User: The target is a winged helix-turn-helix transcriptional regulator from Treponema, possibly just one domain of it.

Target sequence: MRWWSETTQKVFDLIKANPHISRKQLCDELNINPSAVQKNIKKLKDQNAIKRQGGSKGGHWKIIRTEIKR

Starting nanobody, numbered sequentially along the chain: DVQLVESGGGLVQAGGSLRVSCAASGRTFSIFITGWFRQAPGKEREFVAAIILKYGITYYADSVKGRFTISRDSAKNTVYLQMNSLKPEDTAVYYCAAFLIDSVGYYGSEESYDYWGQGTQVTVSS

Computed backbone of the complex, before any changes:
């Protein structure tokens, strides 16, 4: 059985459409709680797909690659 | 490549409504972010609305929130901008634009958009 991380892909696609998107905006647009957003961000960071650049309040996402490996 | 063709522009009285369309020809539209921009005479082109076609997630400029609605028809490869409560200051050439989500950009920045239509004129009379 194949596991599809649809939420992680959606988080990634939202970041690609707005590298300045906040965690609050991700919660609101996905209708999921902060811990779920944080878990999916961690997955993207662990795969070296994104990293945070600049200060936490004034920073933005840097996309390191455009695809998540499965 | 994708080609974008706007239609539905015209003359309308203030307080009226108008729907403009953006038809995409070629490949399936779903891998794009599609936006509407407008340029009034003597002004710089400005962001109006955008949609992430894969998810139907939408964004609006503050000046049009509550009055304009962007939507999609995936079967027709078409994006719509429904403009209600139109004002004379909405008079502009309206441009449809798109960029691949994987190109990475910002939906509110015209520089992120790689594909542009020729524009359609919307004129709101007082």
């Amino acid at each position: 059985m194949r596991w599809w991380s649809e939420t992680t892909q959606k988080v990634f696609d939202l970041i690609k459409a707005n590298p300045h998107i906040s965690r609050k905006q991700l919660c609101d647009e996905l209708n999921i709680n902060p811990s779920a957003v944080q878990k999916n961000i961690k997955k993207l960071k662990d795969q070296n797909a994104i990293k945070r650049q600049g200060g936490s309040k004034g920073g933005h996402w840097k996309i390191i690659r455009t695809e998540i490996k499965r | 490549d994708v080609q974008l063709v706007e239609s539905g522009g015209g003359l309308v009285q203030a307080g009226g409504s108008l729907r403009v369309s953006c038809a995409a020809s070629g490949r399936t539209f779903s891998i794009f972010i599609t936006g509407w921009f407008r340029q009034a005479p003597g002004k710089e082109r400005e962001f109006v609305a955008a949609i992430i076609l894969k998810y139907g997630i939408t964004y609006y400029a503050d000046s049009v929130k509550g009055r304009f609605t962007i939507s999609r028809d995936s079967a027709k490869n078409t994006v719509y901008l429904q403009m209600n409560s139109l004002k004379p200051e909405d008079t502009a050439v309206y441009y449809c634009a798109a960029f691949l989500i994987d190109s990475v950009g910002y939906y509110g920045s015209e520089e992120s958009y790689d594909y542009w239509g020729q524009g359609t004129q919307v004129t709101v009379s007082s």

Advisor: All structures and binding effects discussed here are computed, not measured.

User: Is the nanobody's V104L mutant a tighter or a looser binder than the starting design?

Advisor: Far looser, by prediction. V104, in CDR3, rests against target K16 and I63, whereas the leucine mutant cannot be placed on the target with confidence. Both side chains are hydrophobic, so valine's compact shape may be what suits this spot. The starting design remains the incumbent.

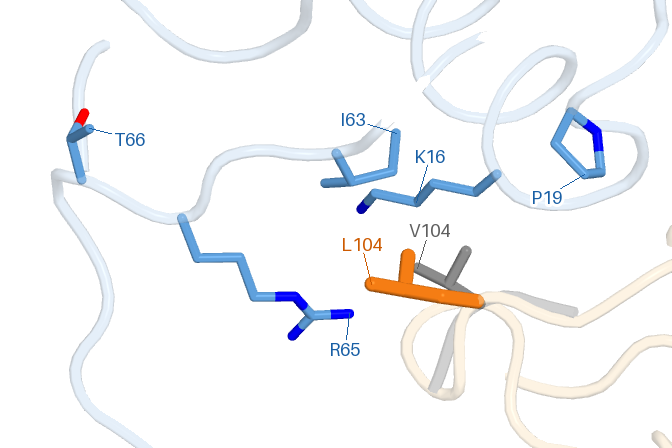
V104L near target K16, I63 and T66, with the old side chain gray, the new one orange and target residues blue. These views use one predicted model apiece and draw its polar contacts as dashes; the discussion ignores those that don't recur across predictions.

User: Suppose someone swaps in Y106K. Is that an upgrade?

Advisor: Yes, a predicted upgrade, and the new incumbent. In CDR3, tyrosine lies against target N18, while lysine touches both N18 and P19. Elsewhere, binder F32 settles onto target D13, K16 and A17, and binder I101 leaves D13. Binder D102 loses its salt bridge to target K16 but also escapes the like charge of D13. The benefit may come from this rearrangement as much as from lysine itself.

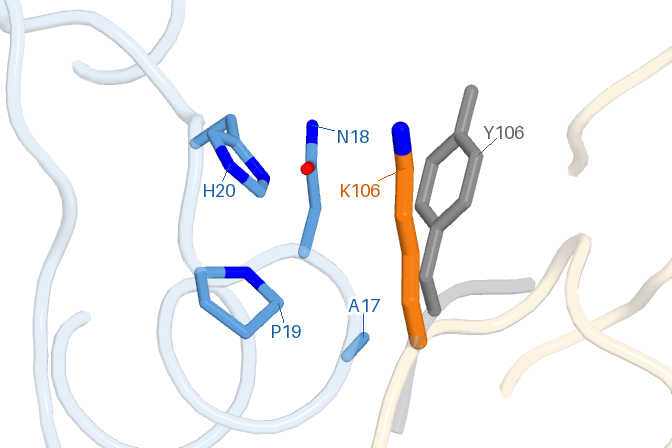
Y106K beside target N18, P19 and H20.

User: Which way does binding move with F32Y/G105S?

Advisor: Sharply downward in the prediction, so both are dropped. F32, in CDR1, covers target D13, K16 and A17, and G105, in CDR3, only grazes K16, A17 and P19. The mutant has no reliable pose. Each mutation adds a hydroxyl where room may be scarce, but their effects cannot be separated.

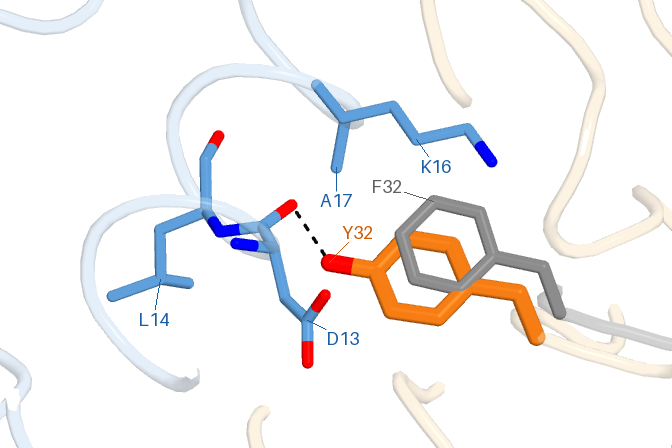
F32Y with target D13, K16 and A17.

User: Is I101A/Y107D favourable or unfavourable?

Advisor: Strongly unfavourable, as modelled. In the incumbent's CDR3, I101 hydrogen-bonds through its backbone to target K16, while Y107 makes a backbone-to-backbone hydrogen bond with target A17 and leans on N18. The mutant finds no convincing placement. Removing two large side chains and adding a charge could unsettle the loop that presents those bonds.

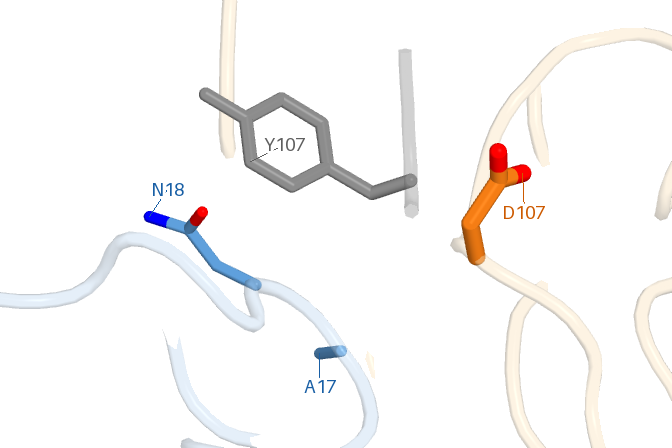
Y107D by target A17 and N18, with the mutant laid onto the earlier design's pose.

User: Does F99W/D114N make the binder less sticky?

Advisor: No, it is predicted to become stickier, and it takes over as incumbent. In CDR3, F99 only brushes target K16, whereas the larger tryptophan packs against A17. Position 114, also in CDR3, loses a negative charge and makes no lasting contact either way. Binder K54 gives up its salt bridge with target D13, and binder K106 leaves target N18. Better coverage of A17 is a plausible explanation, though neither mutation is tested alone.

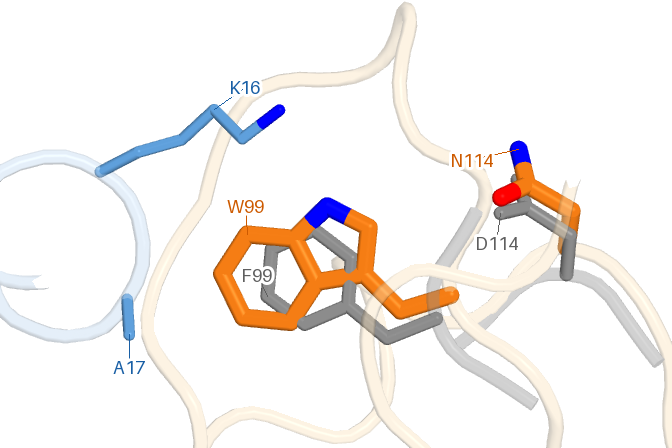
F99W and D114N, shown with target K16 and A17.

User: Is K54A/I57M tighter or looser than the incumbent?

Advisor: Much looser, the prediction says. Both sit in CDR2. K54 skims target Q9 and D13, and alanine has no steady contact. I57 packs against target L14 and E29, while methionine keeps only L14. Binder I52 also comes off target A17, and binder Y55 loses its hydrogen bond to D13, suggesting that the whole loop sits less well.

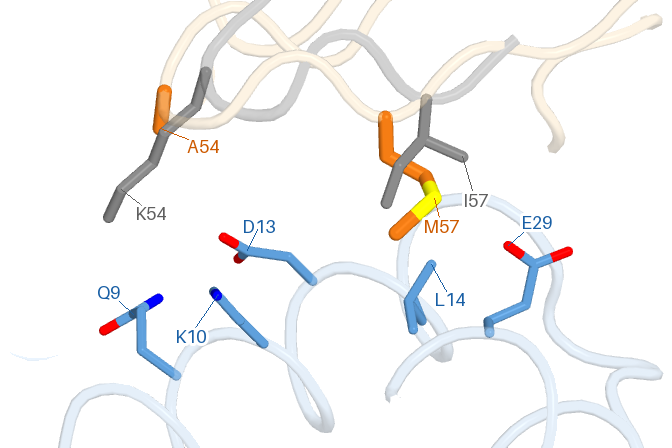
K54A and I57M with target Q9, D13, L14 and E29.

User: Would F32V/G105L be an upgrade?

Advisor: No, a large predicted downgrade. Valine replaces the ring that spans target D13, K16 and A17, leucine adds bulk where glycine passes close to the target, and no trustworthy pose emerges. Both mutants of this pair fare badly, but neither shows which position is the sensitive one.

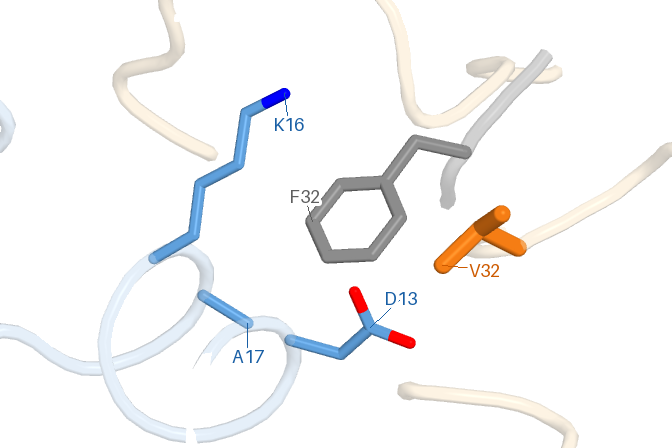
F32V facing target D13, K16 and A17.

User: In which direction does I52F/D102N take binding?

Advisor: Steeply downward, as computed. In CDR2, phenylalanine keeps I52's contact with target A17 and adds D13. In CDR3, D102 grazes target T66, and asparagine lightly touches K16 and E67 as well. Binder K54 even regains its salt bridge with target D13. These added contacts do not explain the loss.

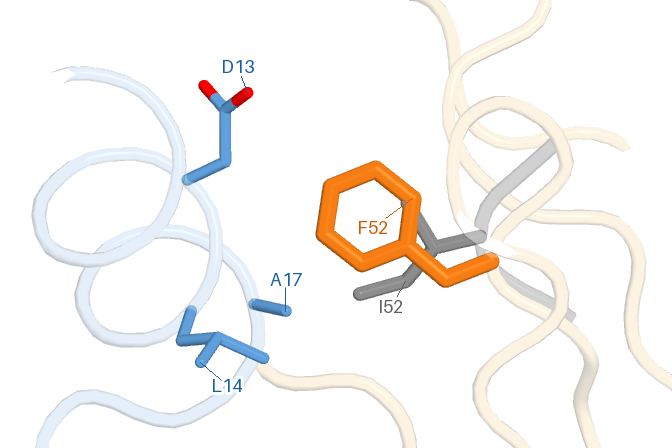
I52F next to target D13, L14 and A17.

User: Does Y55L/Y107L look favourable?

Advisor: It looks very unfavourable in the model. Y55, in CDR2, packs against target K10 and D13 and hydrogen-bonds to D13. Leucine touches K10 and L14 but cannot offer that bond. L107 rests on target A17 without the tyrosine's backbone bond or its N18 contact, and binder K106 slips off target P19. Hydrophobic packing alone seems a poor substitute for this pair of tyrosines.

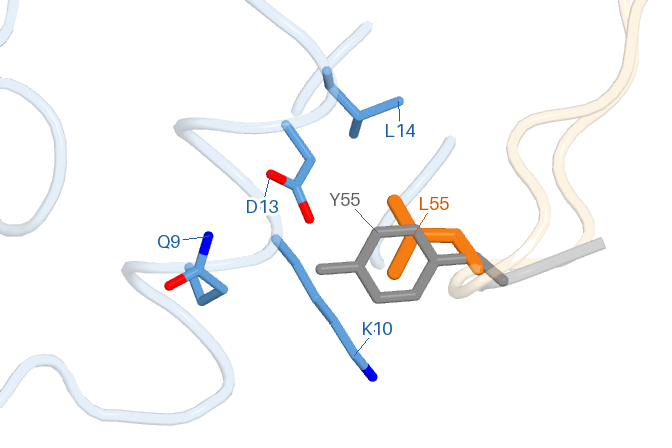
Y55L with target K10, D13 and L14.

User: With I101L/K106Y, is the binder less sticky?

Advisor: No, it is expected to be about equally sticky, so the incumbent stays. Leucine preserves the backbone hydrogen bond from position 101 to target K16, which needs no particular side chain. K106 touches target P19, and tyrosine adds N18. Either both mutations matter little or their effects cancel.

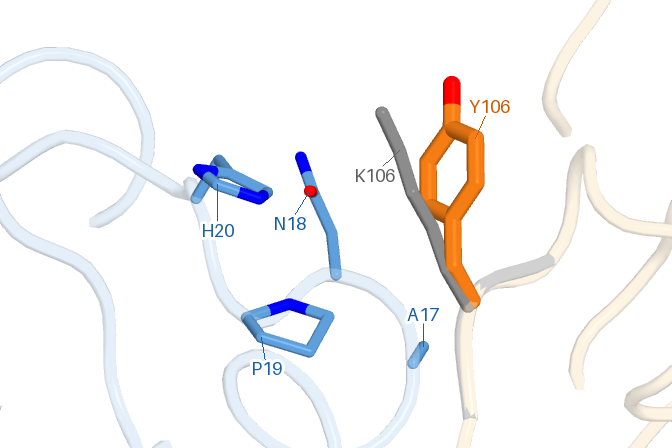
K106Y near target N18, P19 and H20.

User: Is Y55V on its own tighter or looser?

Advisor: Predicted to be far looser. Valine still touches target K10 and D13, but the hydrogen bond to D13 is gone, and binder V104 loses target I63. New contacts from binder I52 to target D13 and binder K54 to target Q9 do not compensate. This single mutation shows that Y55 matters, probably for both its long ring and its hydroxyl.

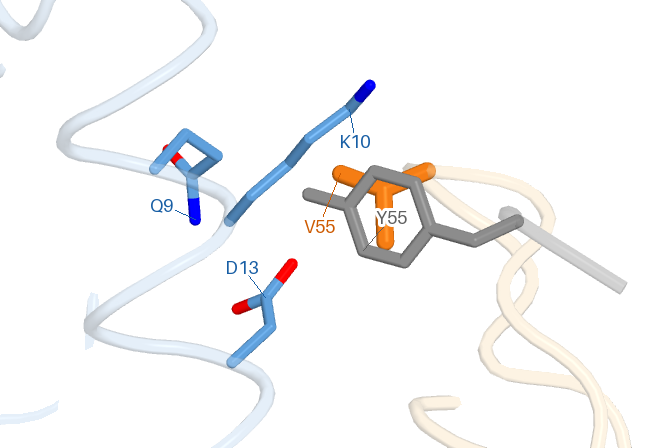
Y55V beside target Q9, K10 and D13.

User: Suppose K106Y/G108P goes in. Is that an upgrade?

Advisor: Yes, a computed upgrade, and both mutations enter the incumbent. Lysine touches only target P19, while tyrosine spreads across N18, P19 and H20. Position 108, in CDR3, has no steady target contact as glycine or proline. Since K106Y brings no net gain alongside I101L, proline may help by stiffening the loop and positioning the ring, but G108P is not tested alone.

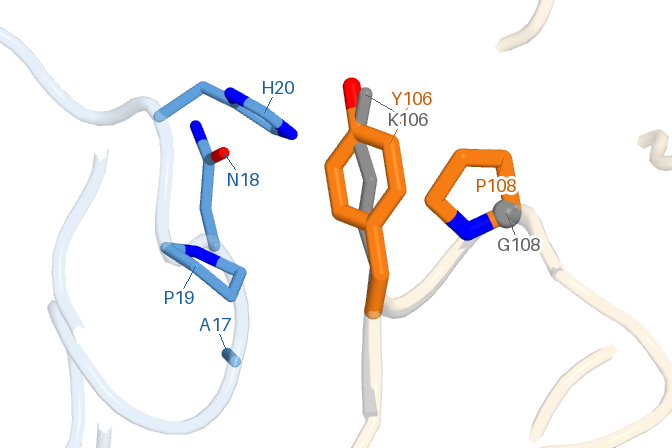
K106Y and G108P, shown with target N18, P19 and H20.

User: Which way does Y59L move binding?

Advisor: Downward, by prediction. Y59, in CDR2, rests on target A17 in the incumbent. Leucine instead meets target L14, I21 and E29, and the binder's pose shifts. The tyrosine may help hold the binder in position around A17, a role the new contacts apparently do not replace.

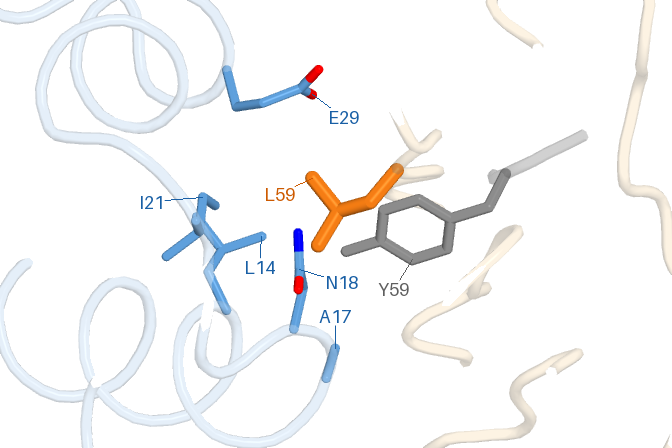
Y59L with target L14, A17, I21 and E29.

User: Is Y55V/I101Y favourable or unfavourable?

Advisor: Heavily unfavourable, as modelled. V55 keeps only target K10, losing both packing and hydrogen bonding with D13. Y101 retains the backbone bond to target K16 and reaches I68, and binder S103 gains a backbone bond to K16, but binder V104 again leaves target I63. Y55V is already costly alone, so this says little about I101Y except that it provides no rescue.

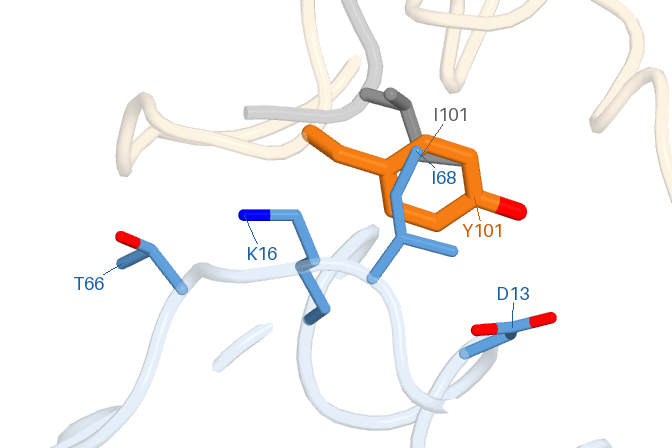
I101Y near target K16, T66 and I68.

User: Does Y107H leave the binder less sticky?

Advisor: Yes, far less sticky in the prediction. Histidine keeps the backbone-to-backbone bond with target A17 and adds another hydrogen bond to that residue's backbone, while binder W99 gains contact with target K16. What disappears is the tyrosine's packing on target N18. The leucine at 107 also lacks that contact, so a large ring lying on N18 appears to be important.

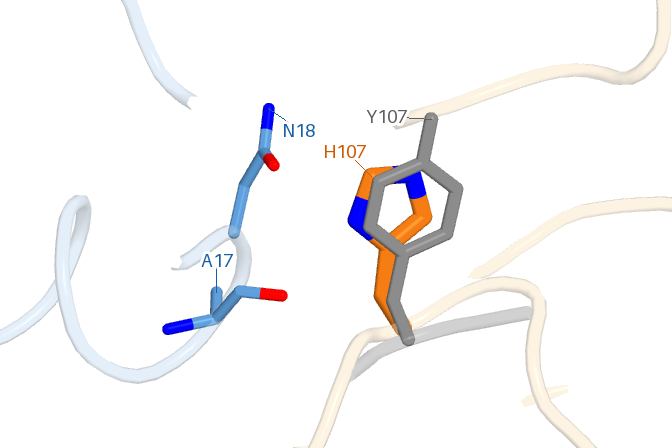
Y107H beside target A17 and N18.

User: Against the incumbent, is K54G/V104F tighter or looser?

Advisor: Much looser, as computed. Glycine loses K54's light touch on target Q9 and D13, while F104 keeps target I63 and adds R65. Binder Y55 trades its D13 packing and hydrogen bond for contact with Q9, and binder I52 moves from A17 to D13. The mutant containing K54A also loses that hydrogen bond, so lysine may support CDR2, although enlarging V104 could be costly too.

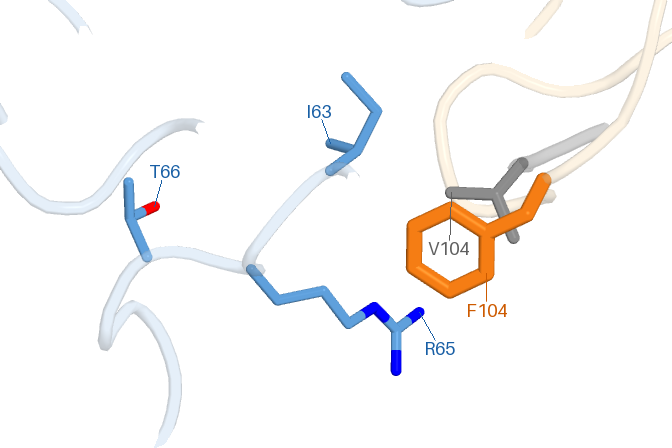
V104F with target I63, R65 and T66.

User: Would swapping in Y55D be an upgrade?

Advisor: No, a severe predicted downgrade. Tyrosine's hydrogen bond to target D13 gives way to two negative charges side by side, and the K10 contact is lost. The pose shifts, and binder I52 comes off target A17. Repulsion probably adds to the cost of losing the ring.

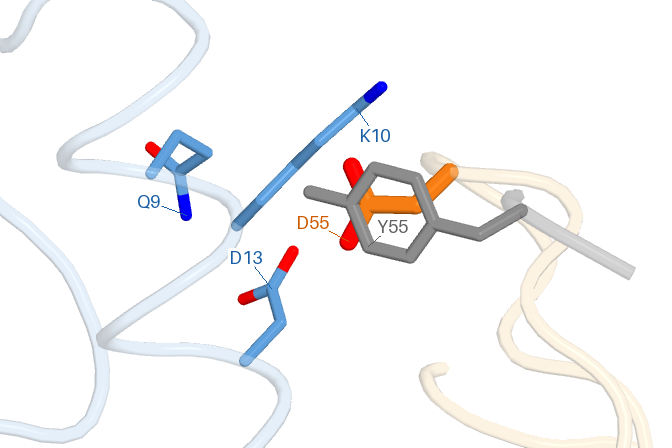
Y55D facing target K10 and D13.

User: What direction does binding take with I33G/Y55R?

Advisor: Far downward, by prediction. I33, in CDR1, packs on target A17, and glycine gives that up. Arginine lies along target Q9, K10 and D13 and replaces tyrosine's hydrogen bond with a salt bridge to D13, while binder I57 loses target E29. The complementary charge is not enough in this pairing, though the loss of I33 prevents a verdict on arginine alone.

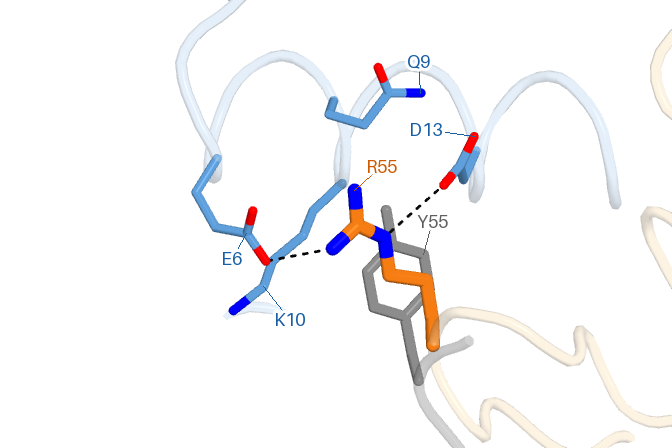
Y55R with target Q9, K10 and D13.

User: Which design comes out best overall?

Advisor: The incumbent carrying F99W/G108P/D114N, with position 106 back to its original tyrosine. It is predicted to bind far better than the start, with a confidently modelled interface.

Final sequence: DVQLVESGGGLVQAGGSLRVSCAASGRTFSIFITGWFRQAPGKEREFVAAIILKYGITYYADSVKGRFTISRDSAKNTVYLQMNSLKPEDTAVYYCAAWLIDSVGYYPSEESYNYWGQGTQVTVSS

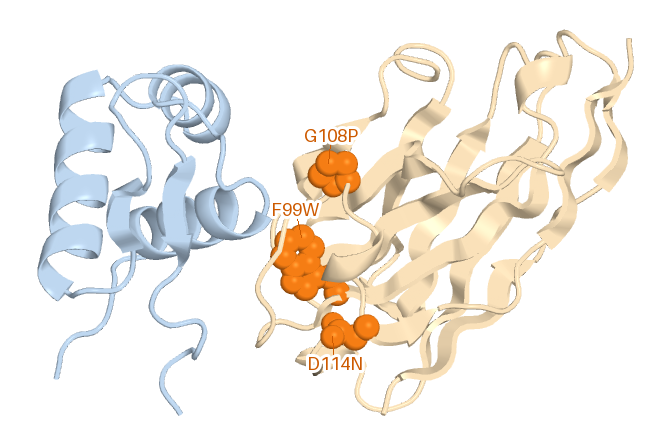
The whole final complex, with the target pale blue, the binder pale orange and side chains that differ from the start as orange spheres.

User: What does this target want from a binder?

Advisor: The predictions favour hydrophobic and aromatic side chains gathered around target A17, supplied here by binder F32, I33, I52, Y59 and W99. Along the same target helix, they favour tyrosine at binder 55, packing on K10 and D13 and hydrogen-bonding to D13, with binder I57 covering target L14 and E29.

In CDR3, they favour backbone hydrogen bonds from binder 101 to target K16 and from binder 107 to target A17, with Y107's ring on target N18 and a compact valine at 104 against target I63. Position 106 is more accommodating, and does best as tyrosine across target N18, P19 and H20 when paired with proline at 108.

They argue against shortening Y55 or making it acidic, replacing Y107 with a smaller residue, putting leucine at 59 and enlarging V104. Changing F32 or G105 and trimming K54 also look risky, though that evidence comes only from paired mutations. Extra contacts or salt bridges are no guarantee of better predicted binding, and the stronger designs keep the packing around target A17 and both Y55 and Y107 in place.